Single changes to a nanobody designed against a PAS domain-containing protein

The target is a PAS domain-containing protein from Catalimonadaceae.

Target sequence: MSVSKNIPEKVLSPILCWDVYSMFLLERKNEAKKNNDLRSLEKLHKQYHWQIELEAILSSSYEALVVTDSQQTICWVNDGFTQMTGYPASFALGRRPVFLQGKNTSPETKALIRQKLVQKKFCAADIVNYRKNGEEYLCHVEIHPVFDNQNQLAHFLALEKEALLIQNT

Starting nanobody, numbered sequentially along the chain: QVQLVESGGGLVQSGDSLRLSCTASGRSVSSMILGWYRQAPGKRRELVADINLQGVLDYADSVKGRFTISRDNTKDTVYLQMNSLKPEDTAVYYCNAFAPETSGHYWGKGTQVTVSS

Folding the sequences together gives this model.
């Protein structure tokens, strides 16, 4: 990469328009978030002997990351989780993500996710959640089972992003 | 300032029932996320049950079907009904509250539950 991560400004050619420059800065910001998340997850990877390709998984689009143990108890979240949900990490750690559910959370979607996690399989779903302030939002989740070097289920890694709610008429 | 006071712990035999109570002061229980955690010797504190702001209940798998969390907003009290108790349920049980308006996080001092075989 011709641009240093420590030099965020003015590395583009002199014919830069504002739209191109703005996209470059957004890409740098997103890359920095992803690199910070990778560093944190590599500590867990090393500690728990994960058998997963983190960089490949994080190539998917995401805003929030959640790591749980095999019982779905949260043991790590990134800053994007707090930005999305409003809940601080200190609240979320030691809880199951059920605290995000509410009145309009589909029982069918919950059952599908549970089934996939019991089977120790990848799951992708859209689930209605509720922020700390009570606001309803649609969350797209991609949940990866993470096995250790003894082929035992160690964790689940969830990639999350907010999706548009489709109004029912 | 929120204060949480637990009561109802004790020594019981396997198969018995107990009901824990946690009374909150300083803020209505209807405005908080409330729950019960427990810590056995040599183990980390774990979630037992909670009620979120939307009224959704969550239970640890090890207690589901045996324990019931409930709340009485008029008494500012949250309960944990523990049925079919087992020796592995022996722990100090803590009431926990989170006040989203202030992001305040509160713990009770805990109540001991001991289940003999």
């Amino acid at each position: 990469m011709s641009v240093s991560k420590n030099i965020p400004e003015k590395v583009l050619s002199p014919i830069l328009c504002w739209d191109v420059y703005s996209m470059f800065l957004l890409e740098r910001k997103n890359e920095a978030k992803k690199n910070n998340d990778l560093r944190s997850l590599e500590k867990l990877h090393k500690q728990y002997h994960w058998q997963i390709e983190l960089e490949a998984i994080l190539s998917s689009s995401y805003e929030a990351l959640v790591v749980t143990d095999s019982q779905q108890t949260i043991c790590w979240v990134n800053d994007g989780f707090t930005q999305m949900t409003g809940y601080p990490a200190s609240f979320a750690l030691g809880r199951r993500p059920v605290f995000l559910q509410g009145k309009n959370t589909s029982p069918e979607t919950k059952a599908l996710i549970r089934q996939k996690l019991v089977q120790k399989k990848f799951c992708a779903a859209d689930i209605v959640n509720y922020r700390k302030n009570g606001e309803e939002y649609l969350c797209h989740v991609e949940i990866h089972p993470v096995f250790d070097n003894q082929n035992q289920l160690a964790h689940f890694l969830a990639l999350e992003k907010e999706a548009l709610l489709i109004q029912n008429t | 300032q929120v204060q949480l006071v637990e009561s109802g712990g004790g020594l019981v035999q396997s198969g018995d029932s107990l009901r824990l109570s946690c009374t909150a002061s300083g803020r209505s229980v209807s405005s908080m996320i409330l729950g019960w955690y427990r810590q056995a010797p040599g183990k980390r504190r774990e979630l037992v049950a909670d009620i979120n702001l939307q009224g959704v209940l969550d239970y640890a798998d090890s207690v589901k079907g045996r324990f019931t969390i409930s709340r009485d907003n008029t008494k500012d009290t949250v309960y944990l009904q523990m049925n079919s108790l087992k020796p592995e349920d022996t722990a100090v049980y803590y009431c926990n509250a989170f006040a989203p308006e202030t992001s305040g996080h509160y713990w009770g001092k805990g109540t001991q539950v001991t289940v003999s075989s």

All structures and binding effects described here are computed predictions that experiments have yet to confirm.

Design 1. L57I alters a binder CDR2 residue that only grazes target V98. The result is likely a better binder than the starting design, and it becomes the current lead. I57 makes just as little contact with V98, so the interface does not explain the gain. The β-branched side chain may better suit the local backbone.

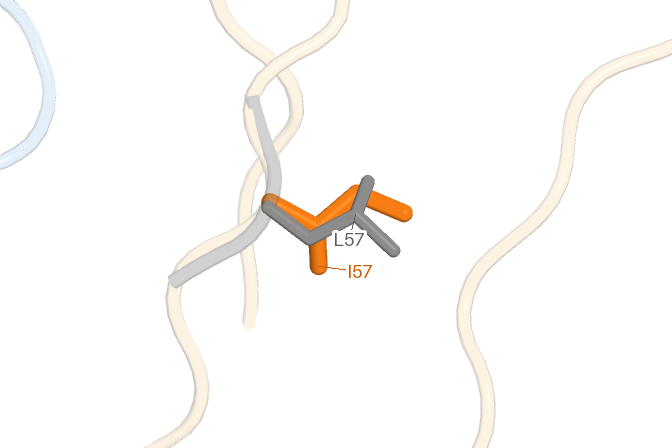
Binder change L57I, with no target residue near enough to draw; close-ups show the old side chain in gray, the new one in orange and target residues in blue. Each close-up shows one of several predicted models, with close polar atoms joined by dashes; the text goes by what most predictions agree on, which may be fewer bonds.

Design 2. N96E replaces a binder CDR3 asparagine that hydrogen-bonds to target R95. The change appears detrimental to predicted binding and is dropped. E96 forms a salt bridge with R95, but binder N52 loses its packing against target F99. The longer side chain may gain its charge pair at the expense of the surrounding fit.

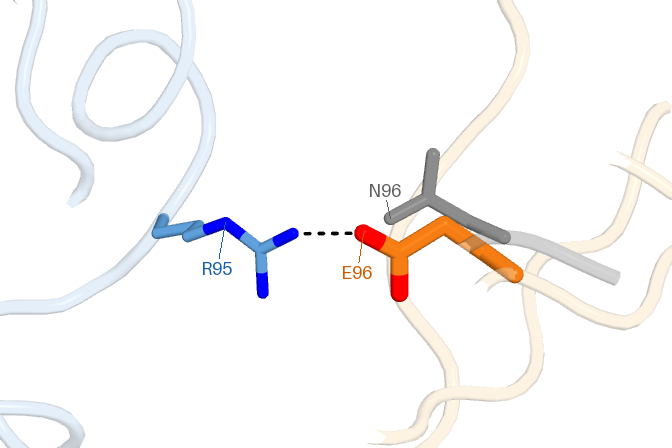
Binder change N96E beside target R95.

Design 3. Y59W enlarges a binder CDR2 residue whose backbone hydrogen-bonds to target R96. The model suggests that this leaves affinity much lower than that of the current lead, which is kept. No reliable bound arrangement emerges. Since the original contact uses the backbone, the bulkier ring may act indirectly, by disturbing how this segment sits.

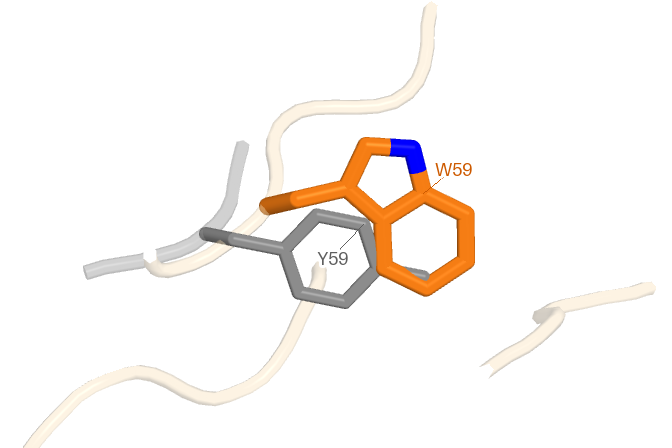
Binder change Y59W, with no target residue close enough to show.

Design 4. I57R puts a long, positively charged side chain where the binder's isoleucine brushes target V98. Per the model, it probably lowers affinity, and I57 stays. R57 also scarcely reaches V98, so direct contacts offer no explanation. Losing the β-branch, or adding positive charge against an arginine-bearing target surface, could contribute.

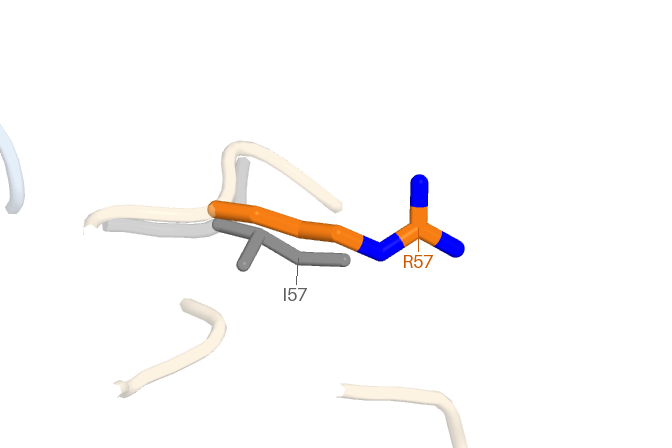
Binder change I57R, with no target residue in drawing range.

Design 5. N52V changes a binder CDR2 asparagine that hydrogen-bonds to the backbone of target F99 and Q101 and also rests against F99. When it is introduced into the current lead, predicted binding declines sharply, and the change is discarded. The complex cannot be modelled with confidence. Valine has no side-chain hydrogen-bonding groups and would probably leave those backbone atoms without a partner.

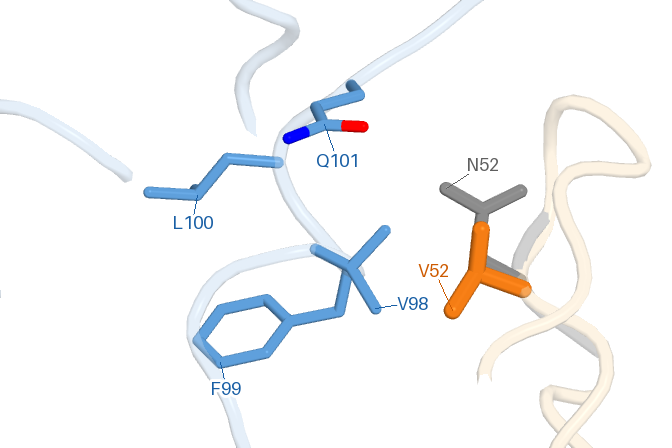
Binder change N52V with target V98, F99, L100 and Q101.

Design 6. H105Y exchanges a binder CDR3 histidine that lies at the fringe of target S90, F91 and R95. This design is likely on par with the current lead in binding and does not replace it. Y105 packs against F91, but the added aromatic contact seems to bring no net benefit.

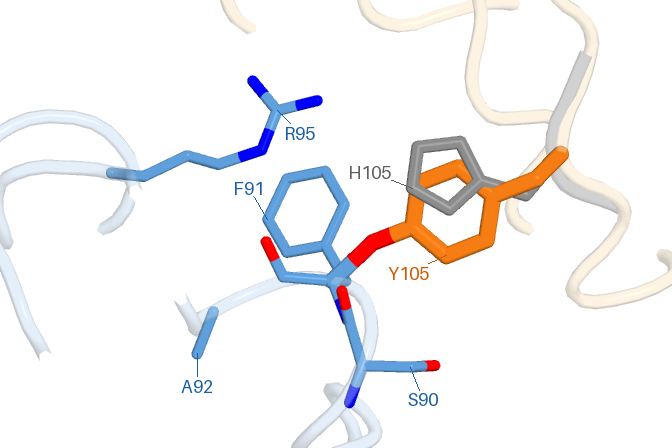
Binder change H105Y near target S90, F91, A92 and R95.

Design 7. D50Y replaces the binder CDR2 aspartate that forms a salt bridge with target R95. In the prediction it appears highly detrimental to binding, so D50 is retained. The variant's placement on the target is uncertain. Tyrosine removes the charge that pairs with R95 and adds a large ring, and either could account for the loss.

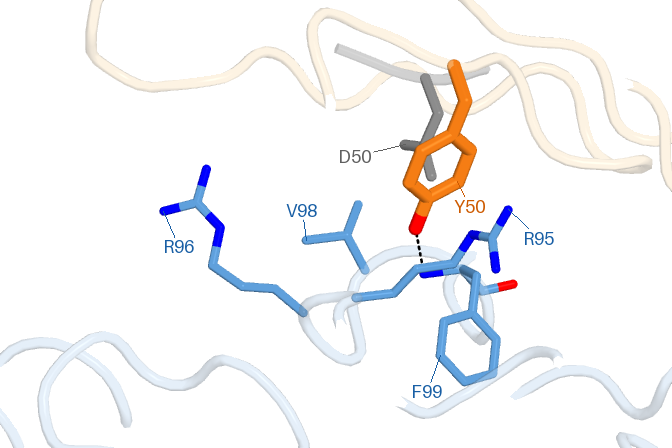
Binder change D50Y with target R95, R96, V98 and F99.

Design 8. V56T adds polarity, with little difference in shape, to a binder CDR2 residue that lies against target Q101 and G102. The model suggests that it leaves affinity lower than before, and it is not carried forward. T56 still packs on Q101 and gains a hydrogen bond to its backbone, but the G102 contact disappears, as does binder N52's packing on target F99. The new bond apparently does not repay the looser fit.

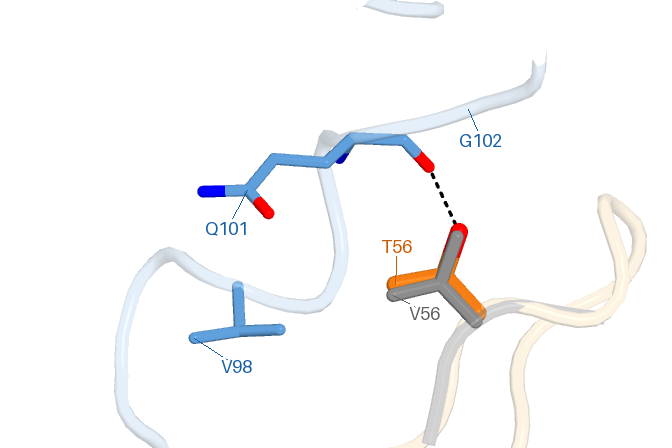
Binder change V56T beside target V98, Q101 and G102.

Design 9. D58E lengthens a binder CDR2 aspartate that pairs with target R96 and sits against V98. Per the model, it probably lowers affinity a great deal, and the current lead stands. No dependable complex is obtained. Because the charge is preserved, the result suggests that this site has little tolerance for an extra methylene group.

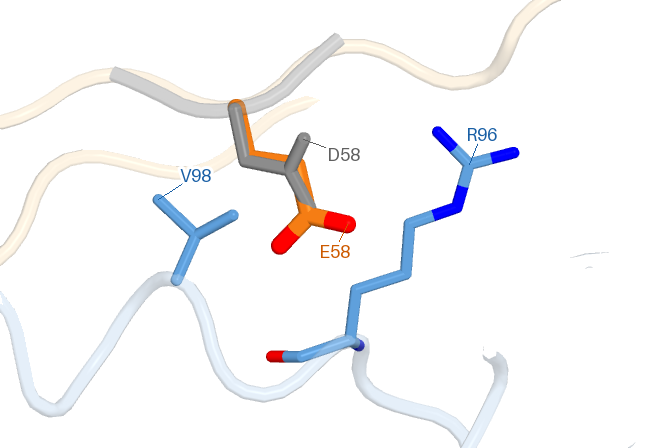
Binder change D58E with target R96 and V98.

Design 10. Q54Y places an aromatic ring where a binder CDR2 glutamine contacts target G102 and Y130. On its introduction into the current lead, computed binding declines steeply, so Q54 remains. Y54 touches the same two residues, but binder N52 no longer packs on target F99, and binder K64 comes close to the like-charged target R114. The rigid ring may push the nanobody into a less favorable position.

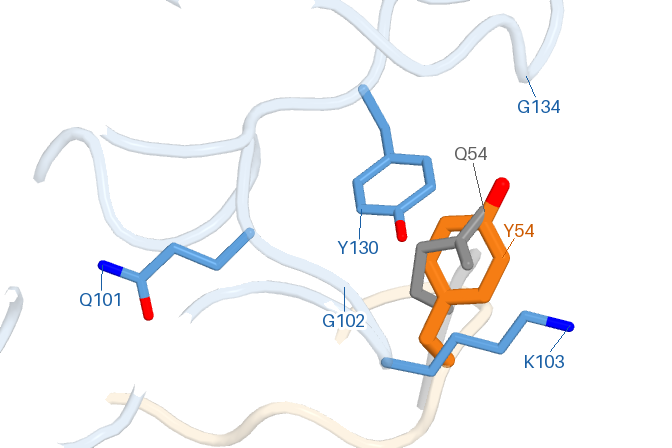
Binder change Q54Y among target Q101, G102, K103, Y130 and G134.

Design 11. N52Y substitutes a large ring for the binder asparagine that bonds to the backbone of target F99 and Q101. The variant is likely a far poorer binder than the current lead and is set aside. Its binding mode is unresolved. Tyrosine can form hydrogen bonds, but its hydroxyl lies much farther out than the asparagine amide and probably cannot reproduce the same geometry.

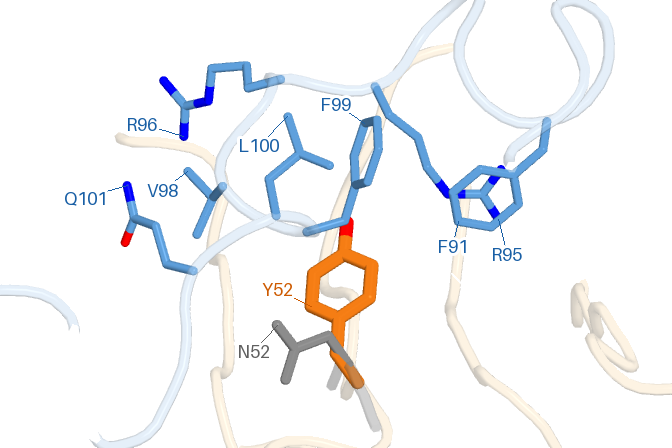
Binder change N52Y with target F91, R95, R96, V98, F99, L100 and Q101.

Design 12. H105E introduces a negative charge where the binder histidine makes only glancing contact with target S90, F91 and R95. It appears beneficial to predicted binding and joins L57I in the current lead. E105 forms a salt bridge with R95, which plausibly outweighs a renewed approach of binder K64 to target R114. Comparison with H105Y suggests that this position gains more from complementary charge than from aromatic packing.

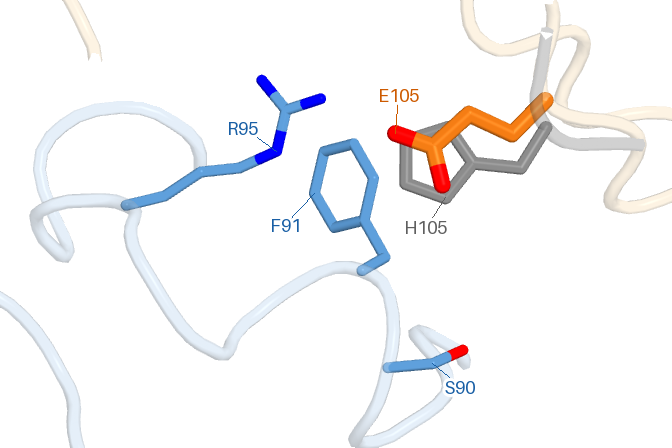
Binder change H105E near target S90, F91 and R95.

Design 13. S103F replaces a binder CDR3 serine that hydrogen-bonds to target K132. The model suggests that affinity ends up far lower than before, and the change is not kept. The variant cannot be positioned reliably on the target. Phenylalanine removes the lysine's polar partner and may be too bulky for the space.

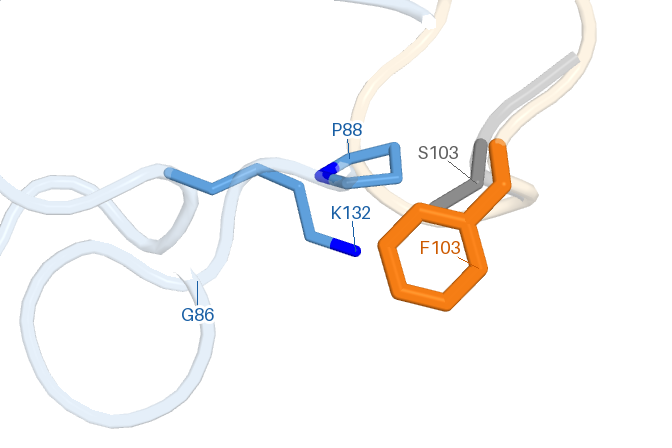
Binder change S103F, laid onto the earlier design's pose, with target G86, P88 and K132.

Design 14. S103D puts a carboxylate in place of the same binder hydroxyl that bonds to target K132. Per the model, it probably boosts affinity, and it is added to the current lead. D103 forms a salt bridge with K132 and packs against target P88. Aspartate seems compact enough to fit while turning a neutral hydrogen bond into a charge pair.

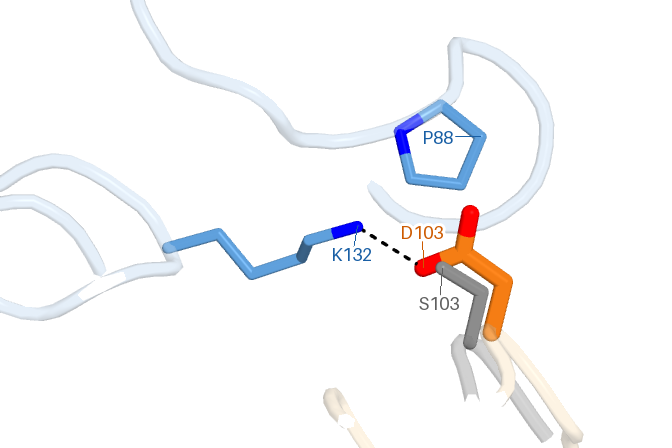
Binder change S103D beside target P88 and K132.

Design 15. N52D swaps an amide for a similarly sized carboxylate at the binder's contact with the backbone of target F99 and Q101. When it enters the current lead, predicted binding falls sharply, and N52 is kept. The model finds no convincing complex. Aspartate lacks the amide's hydrogen-bond donor and adds a charge that may be costly to bury. Together with N52V and N52Y, this points to a need for both the size and the chemistry of asparagine.

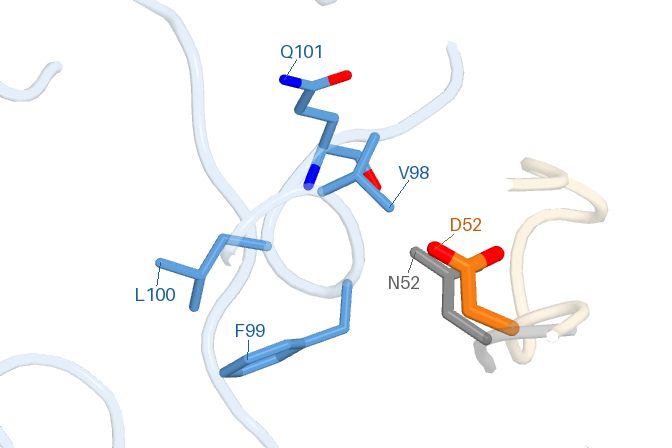
Binder change N52D with target V98, F99, L100 and Q101.

Design 16. L53F enlarges a binder CDR2 leucine that is in marginal contact with target Y87 and K132. This is likely a poorer binder than the current lead, and L53 stays. F53 packs against K132, which does not itself explain the decline. The ring might disturb a lysine already engaged by binder F98, P100 and D103.

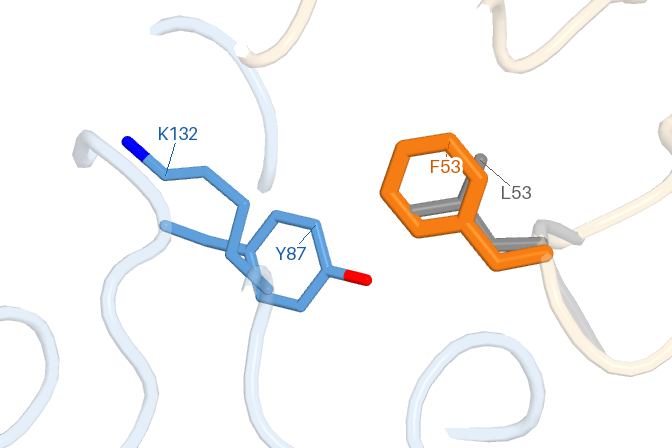
Binder change L53F near target Y87 and K132.

The best design overall is design 14, which carries L57I, S103D and H105E. It is predicted to bind far better than the starting nanobody, and its interface is modelled with confidence.

Final sequence: QVQLVESGGGLVQSGDSLRLSCTASGRSVSSMILGWYRQAPGKRRELVADINLQGVIDYADSVKGRFTISRDNTKDTVYLQMNSLKPEDTAVYYCNAFAPETDGEYWGKGTQVTVSS

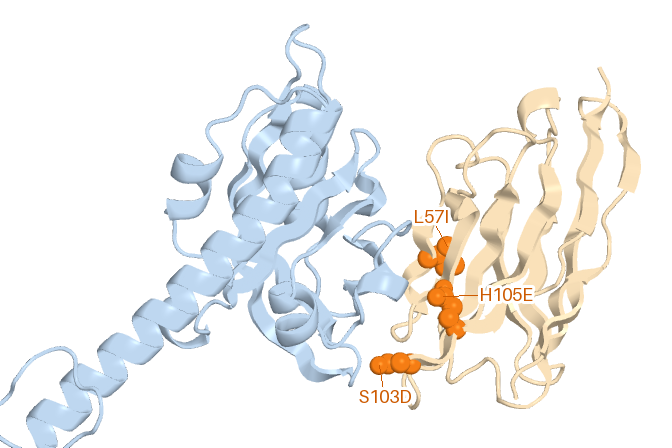
The final complex, with the target in pale blue, the binder in pale orange and side chains that differ from the start as orange spheres.

The predictions favor a binder that meets the target's basic residues with precisely placed acids. Target R95 pairs with binder D50 and E105 and takes hydrogen bonds from Y37 and N96. Target R96 pairs with binder D58 and D61 and bonds to the backbone of Y59, while D61 also reaches target R114. Target K132 is best served by a short acid at binder position 103.

The uncharged contacts appear to depend on close fit. The backbone of target F99 and Q101 favors asparagine at binder position 52, supported by V56 against target Q101 and G102 and by Q54 against target G102 and Y130. Binder I33 and F98 cover target Y87 and F91, although neither binder position is varied here. Isoleucine is preferred at binder position 57 despite making little contact.

The predictions argue against new aromatic bulk at binder positions 50, 52, 53, 54 and 103, tryptophan at 59, arginine at 57 and threonine at 56. Negative charge is also unfavorable when misplaced, as with aspartate at 52 or glutamate at 58 or 96. The favored acids are added where a small or loosely engaged binder residue already faces a target arginine or lysine.